# Side-chain swaps in a minibinder against a Hyphomonas nuclear transport factor 2 family protein

The target is a nuclear transport factor 2 family protein from Hyphomonas.

Target sequence: MSLVRFSAIAATATFCFALLTPSACAETDVTERYLEHYLSGDIAGLAPYMSETIHFHDSVSWFDGKEAVLEGLTQVFADIPDISFEESTRYRSGHDTLVDGILIFDNAGRALGVPGRVFHFEMPFAVSLREVDGKIVSHVDFVDGPTFMTQFEAQLEAEH

Starting binder sequence: MSKKEIRELEKSAKALKRIYKRLVEGAEEEGASDLVEDLLEEVKEKIEKVEEMDFDEENADEIDDILNDISNLLFAVIINQ

Co-folded model of the target and the binder:
């Protein structure tokens, strides 16, 4: 890269960082980064954005503390190799963010009691996050068990 | 609630019981955590409660609530197995 092109690129990059206002970048980056990692299934990538005292639950699983949340979520996603999210709505008020949409994933059949098969799901899903002092302190998942079971049963019947 | 909707509740209850039985068999063959065992026991109790109820307009809302609980508990079994 020539010295002139490198200087222009550096000035542009510095300009973008400096002119994106430190306040705006700092306040929106943590929740946005956390969501990008989570909704793409990158559980290890959550770690920099978690409070040491983060609390997670999804109505039946409760993890307290960063280590426990990372271990618990890693185990949950172990059988979900492909995940994506089609966002429908996002609400942000103060320290809280709620995102809802459709979670699209495949699930290995071992955990479903049908080893050797893979099942496909497209289900309503929402995530509520609370950010305090630049870290995520609360993460709540809202899942649709009835829709999951309906899709599972339909796939079981189709194979017979 | 209509007769059609009550028939859908019966169908859902049967489907959830079939899924429950598969998950019990999987847990027995591969082992299950204390959490998974407790969840499956709670599902069993709710299935038994629904099976003792009449599927009619008077009970339909309560049955629907219990079946939704069963669905969410079975989902929790799956993600923790």
């Amino acid at each position: 890269m020539s010295l002139v092109r490198f200087s222009a690129i550096a000035a542009t990059a510095t300009f973008c960082f400096a002119l994106l206002t430190p306040s705006a970048c700092a306040e929106t980056d943590v929740t946005e980064r956390y969501l990008e990692h989570y909704l793409s299934g990158d559980i290890a990538g959550l770690a920099p954005y978690m409070s040491e005292t983060i609390h997670f639950h999804d109505s039946v699983s409760w993890f307290d503390g960063k280590e426990a949340v990372l271990e618990g979520l890693t185990q949950v996603f172990a059988d979900i190799p492909d995940i994506s999210f089609e966002e429908s709505t996002r609400y942000r008020s103060g320290h809280d963010t709620l995102v809802d949409g459709i979670l699209i994933f495949d699930n290995a059949g071992r955990a479903l009691g049908v080893p050797g098969r893979v099942f496909h799901f497209e289900m309503p899903f929402a995530v509520s996050l609370r950010e305090v002092d630049g870290k995520i302190v609360s993460h709540v998942d809202f899942v649709d068990g009835p829709t999951f079971m309906t899709q599972f049963e339909a796939q079981l019947e189709a194979e017979h | 609630m209509s007769k059609k909707e009550i028939r859908e509740l019966e169908k859902s209850a049967k489907a959830l019981k079939r899924i429950y039985k598969r998950l019990v068999e999987g847990a027995e063959e591969e082992g299950a955590s204390d959490l998974v065992e407790d969840l499956l026991e709670e599902v069993k109790e709710k299935i038994e409660k629904v099976e003792e109820m009449d599927f009619d307009e008077e009970n339909a809302d309560e049955i629907d609530d219990i079946l939704n609980d069963i669905s969410n508990l079975l989902f929790a079994v799956i993600i923790n197995q």

Every structure and effect described here comes from a computed prediction of the interface, not from measurement.

Design 1. Asn68Asp, in the binder's third helix, ranks higher than the start and becomes the parent, the design on which further swaps are made. Both side chains rest against the target's Pro146. The swap adds a negative charge with little change in shape, but the unchanged contact does not explain the gain.

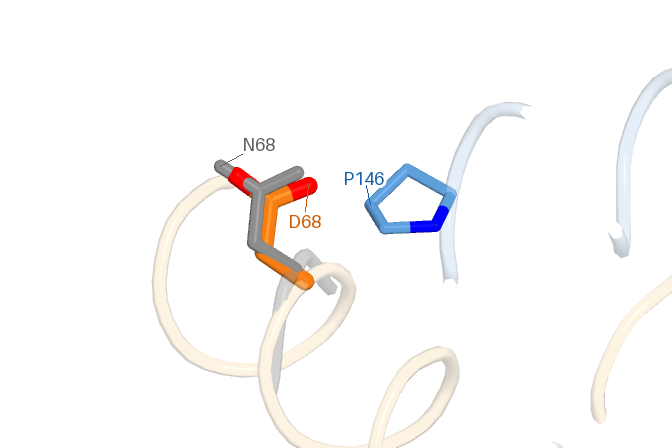
Asn68Asp beside target Pro146, with the old side chain in gray, the new one in orange and the target in blue. Dashes in these pictures mark polar contacts in a single prediction; the discussion ignores those that don't recur across predictions.

Design 2. Glu52Gly in helix 2 and Asn80His in helix 3 are together expected to help, and both are kept. Position 52 has no lasting contact with the target before or after. His80 retains asparagine's hydrogen bond to target Ser61 and its backbone bond to target Gln75, while adding a hydrogen bond to Asp58 and packing against Phe63. An imidazole ring suits such mixed polar and aromatic surroundings, though neither swap is tested alone.

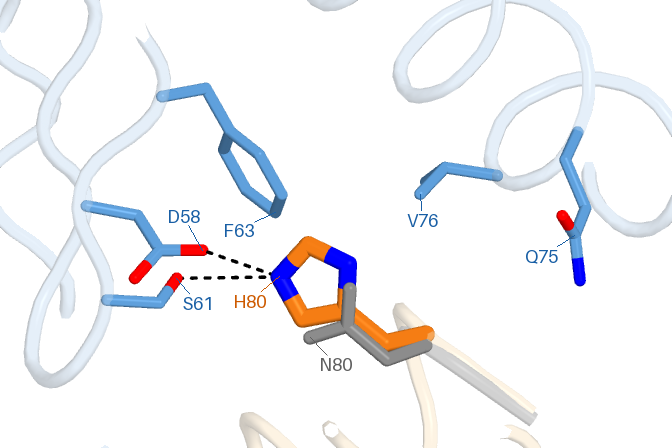
Asn80His among target Asp58, Ser61, Phe63 and Gln75.

Design 3. With Leu23Val in helix 1 and Leu73Ile in helix 3, the design ranks far lower than the parent. Leu23 sits against target Leu112, whereas the shorter valine only grazes it and Ala111. Position 73 skims target Val60 either way. Elsewhere, binder Arg22 gains contact with target Leu156, and binder Gln81 loses its backbone hydrogen bond to target Arg110. Looser packing at 23 is a plausible cause, but the two swaps cannot be separated.

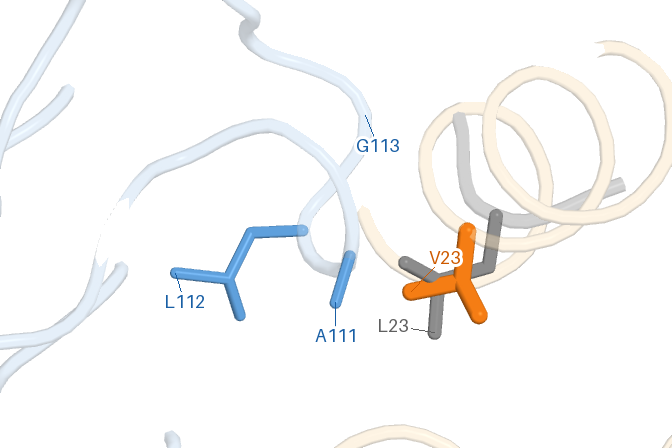
Leu23Val near target Ala111, Leu112 and Gly113.

Design 4. Glu30Asp, in helix 1, is expected to hurt and is dropped. The salt bridge to target Arg110 survives, but the packing against that arginine goes, as does its bond with binder Gln81. Charge alone seems insufficient here, and glutamate's extra methylene probably supplies useful reach.

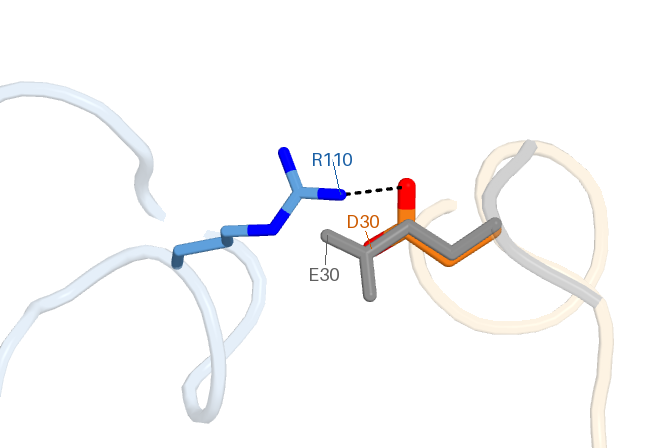
Glu30Asp beside target Arg110.

Design 5. Pairing Arg18Ile in helix 1 with His80Phe in helix 3 ranks far lower. In the parent, Arg18 forms a salt bridge with target Glu153, and His80 hydrogen-bonds to target Asp58 and Ser61. Neither hydrocarbon side chain could make those bonds, which may account for the drop. The binder can no longer be placed reliably, so its new contacts are unknown.

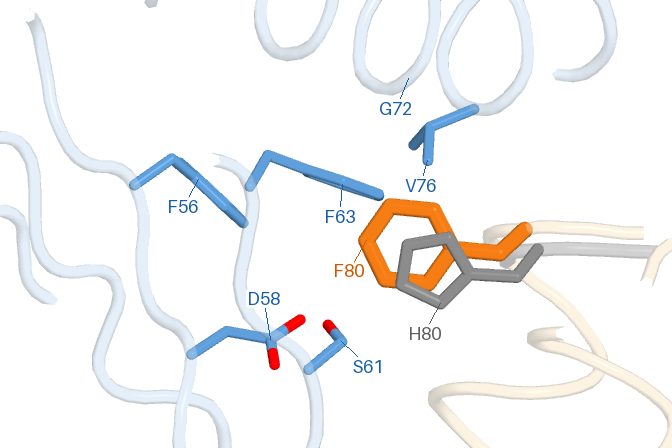
His80Phe with target Phe56, Asp58, Ser61 and Phe63.

Design 6. Leu35Asp, in helix 2, is expected to hurt greatly. Leucine leans on target Ser61, while aspartate finds no stable partner. The losses spread: binder Ile78 leaves target Ala111, and binder His80 and Gln81 lose their bonds to target Asp58 and Arg110. Replacing a nonpolar side chain with a charge may unsettle the end of helix 3.

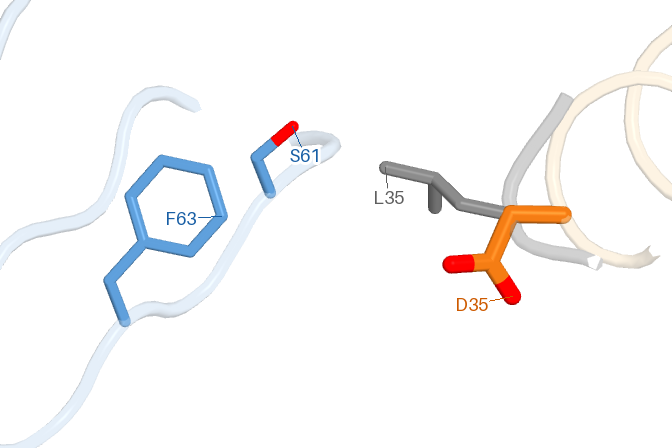
Leu35Asp near target Ser61 and Phe63.

Design 7. Leu39Ile in helix 2, combined with Asn72Met in helix 3, ranks much lower. Isoleucine gives up leucine's contact with target Val60. Methionine lies against target Val143 but cannot reproduce asparagine's hydrogen bond to the backbone of target Gly145. Binder Gln81 also lets go of target Arg110 and Ala111. Either swap, or both, could be responsible.

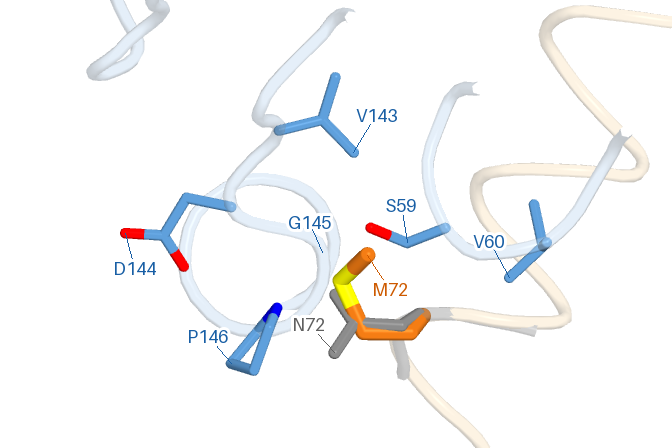
Asn72Met with target Val60, Val143 and Gly145.

Design 8. Leu39Tyr alone also ranks far below the parent. Nonpolar contact with target Val60 gives way to a hydrogen bond to that residue's backbone. Meanwhile, binder Glu30 stops packing against target Arg110, and binder His80 and Gln81 lose their bonds to Asp58 and Arg110. The larger ring may shift the binder enough that the new bond costs more than it brings.

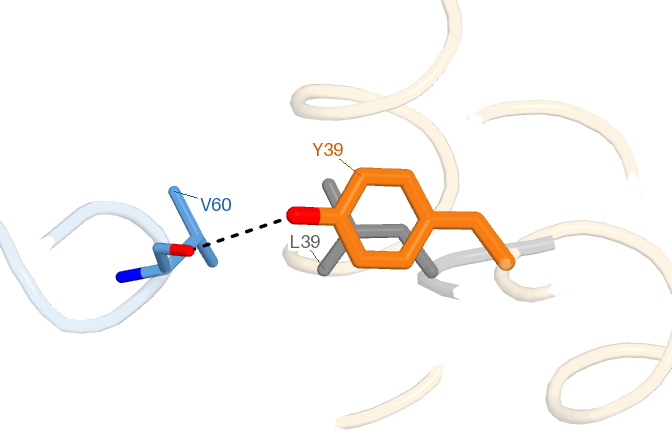
Leu39Tyr beside target Val60.

Design 9. Ser71Phe in helix 3 and Gln81Met at the binder's tail are expected to hurt severely. The parent's small serine fits against target Gly145, Pro146 and Met149, and Gln81 engages target Arg110 and Ala111. A phenyl ring may be too large for the space at 71, but the modelled complex is too uncertain to show this, and the tail swap may contribute.

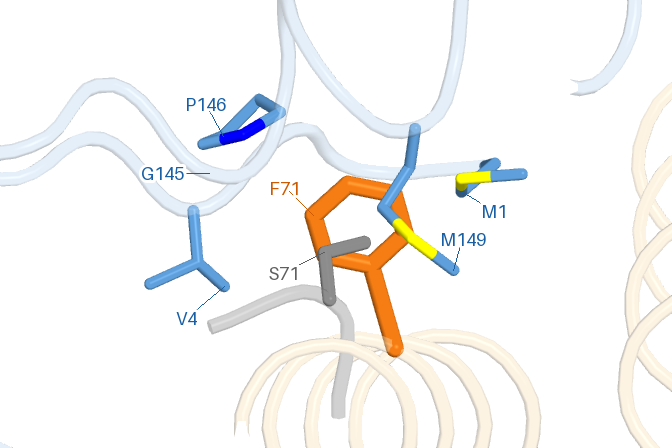
Ser71Phe with target Gly145, Pro146 and Met149.

Design 10. The adjacent helix 3 swaps Ile78Asn and Ile79Ala rank far lower. Ile78 occupies a hydrophobic patch formed by target Ala111, Leu112 and Phe148. Asparagine keeps only Leu112 and adds a hydrogen bond to target Asn107. Alanine still meets target Val76, but binder His80 and Gln81 again lose their bonds to Asp58 and Arg110. The new polar contact apparently cannot repay the loss of nonpolar surface.

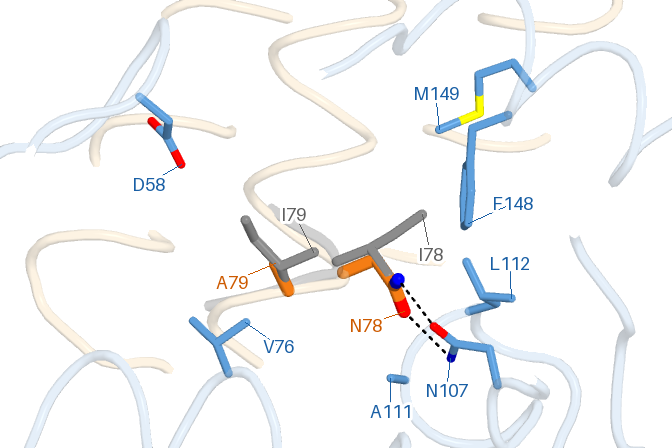
Ile78Asn and Ile79Ala with target Val76, Asn107, Ala111, Leu112 and Phe148.

Design 11. Leu35Gly in helix 2 and Ile79Leu in helix 3 are together expected to hurt badly. Glycine loses the contact with target Ser61 and may also weaken its helix, while Leu79 only brushes target Val76. Binder Phe75 picks up target Gly145, but the bond from binder Gln81 to target Arg110 disappears. The result fits a need for leucine at 35 without isolating it.

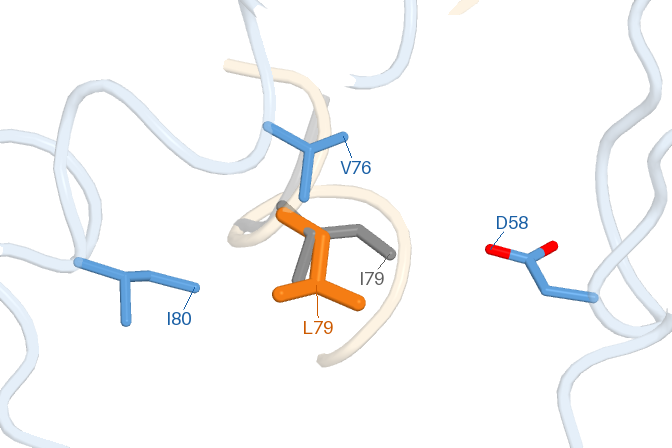
Ile79Leu near target Asp58, Val76 and Ile80.

Design 12. Ile79Met ranks higher and gives the new parent. Both residues press against target Val76, so the contacts alone do not explain the gain. Methionine's long, flexible chain may settle onto this surface more easily than a branched one.

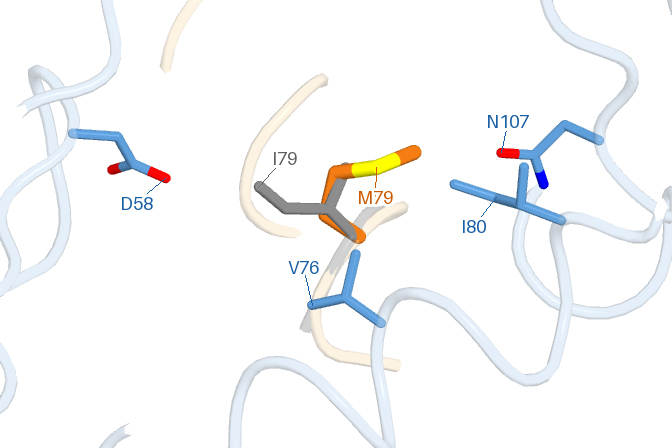
Ile79Met with target Asp58, Val76, Ile80 and Asn107.

Design 13. Asp64Lys and Ile78Val, both in helix 3, are expected to help and are carried forward. Position 64 reverses its charge without making any persistent contact with the target. Valine covers the same target residues as isoleucine: Ala111, Leu112 and Phe148. The patch thus accepts a slightly smaller aliphatic group, but the contacts do not reveal which swap brings the benefit.

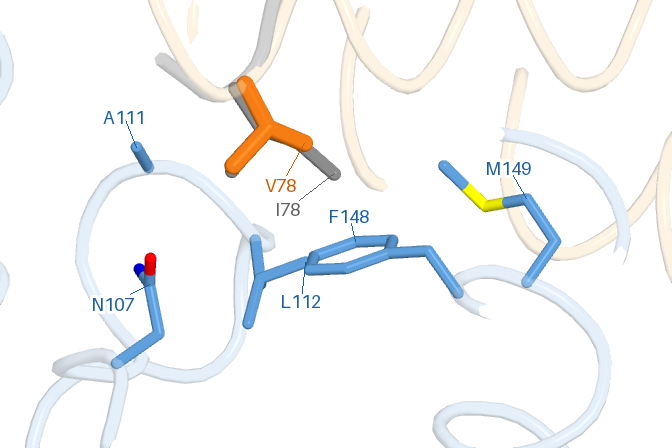
Ile78Val among target Ala111, Leu112 and Phe148.

Design 14. Val78Trp ranks far lower than this new parent. The indole keeps all of valine's partners and also reaches the target's Ile80, Phe105 and Asn107. Touching more residues need not mean fitting better, and the ring probably crowds a site suited to a compact side chain.

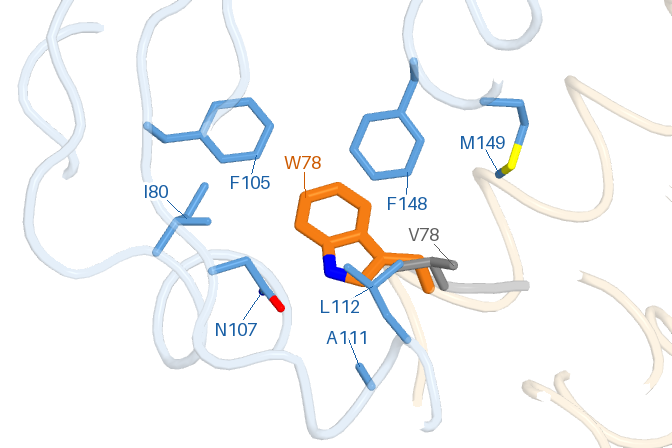
Val78Trp with target Ile80, Phe105, Asn107, Ala111, Leu112 and Phe148.

Design 15. Ala15Met, in helix 1, ranks about level with the parent and is not kept. Alanine touches target Glu153, and methionine extends the contact to Met149 and Thr150. Any gain from the added surface may be offset by the cost of ordering a flexible side chain.

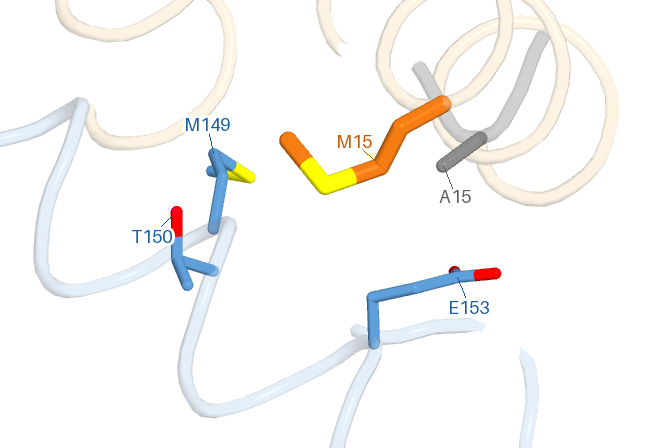
Ala15Met beside target Met149, Thr150 and Glu153.

Design 16. Leu74Met, in helix 3, leaves the ranking essentially unchanged, and the parent stays. Both side chains lie against target Met149, which suggests that either nonpolar residue of this size will serve.

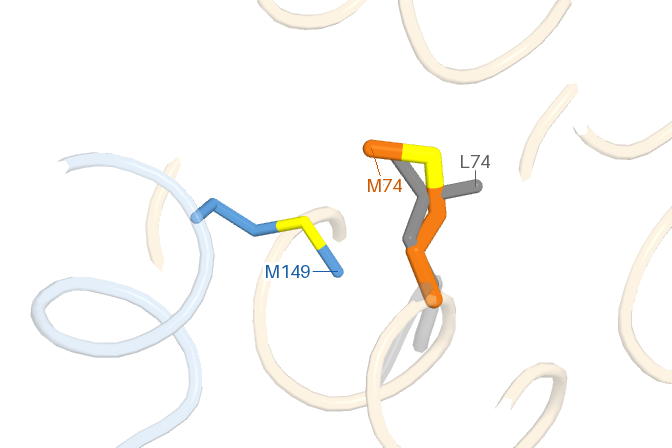
Leu74Met beside target Met149.

The best overall is design 13, which carries Glu52Gly, Asp64Lys, Asn68Asp, Ile78Val, Ile79Met and Asn80His. It ranks far higher than the start, and its interface is predicted with confidence.

Final binder sequence: MSKKEIRELEKSAKALKRIYKRLVEGAEEEGASDLVEDLLEEVKEKIEKVEGMDFDEENADEIKDILDDISNLLFAVVMHQ

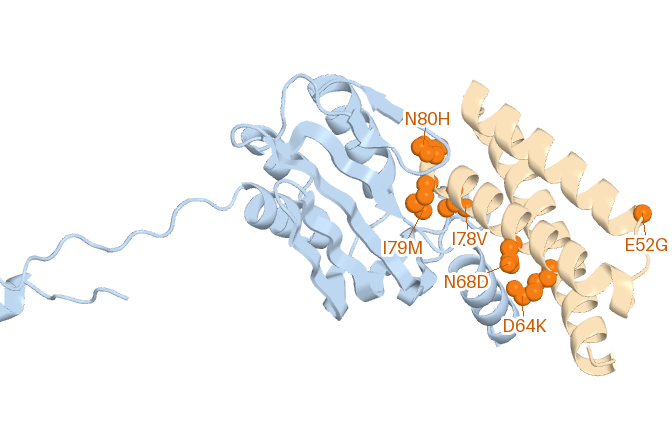
The final complex, with the target in pale blue, the binder in pale orange and the side chains that differ from the start as orange spheres.

The predictions favor a binder whose third helix carries a closely fitted nonpolar face. Binder Phe75 meets target Met123, Val143 and Phe148, and leucine or methionine at 74 meets target Met149. A compact aliphatic residue at 78 suits the target's Ala111, Leu112 and Phe148, and methionine at 79 suits its Val76. Around this face, the favored design has aspartate at 68 and a small serine at 71 against target Pro146, asparagine at 72 bonded to the backbone of target Gly145, and histidine at 80 bonded to target Asp58 and Ser61.

On the other helices, the predictions favor keeping binder Leu23, Leu35 and Leu39 near target Leu112, Ser61 and Val60, respectively, along with the salt bridges from binder Arg18 to target Glu153 and from binder Glu30 to target Arg110. The evidence for positions 18, 23, 71, 72 and 80 comes only from paired swaps, and Phe75 is never varied.

The predictions disfavor a shorter acid at 30, aspartate at 35 and large rings at 39 or 78, as well as paired swaps that strip nonpolar surface from 78 and 79. Many lower-ranked designs also lose the backbone bond from binder Gln81 to target Arg110, so a new local contact is best judged by what it disturbs across the rest of the interface.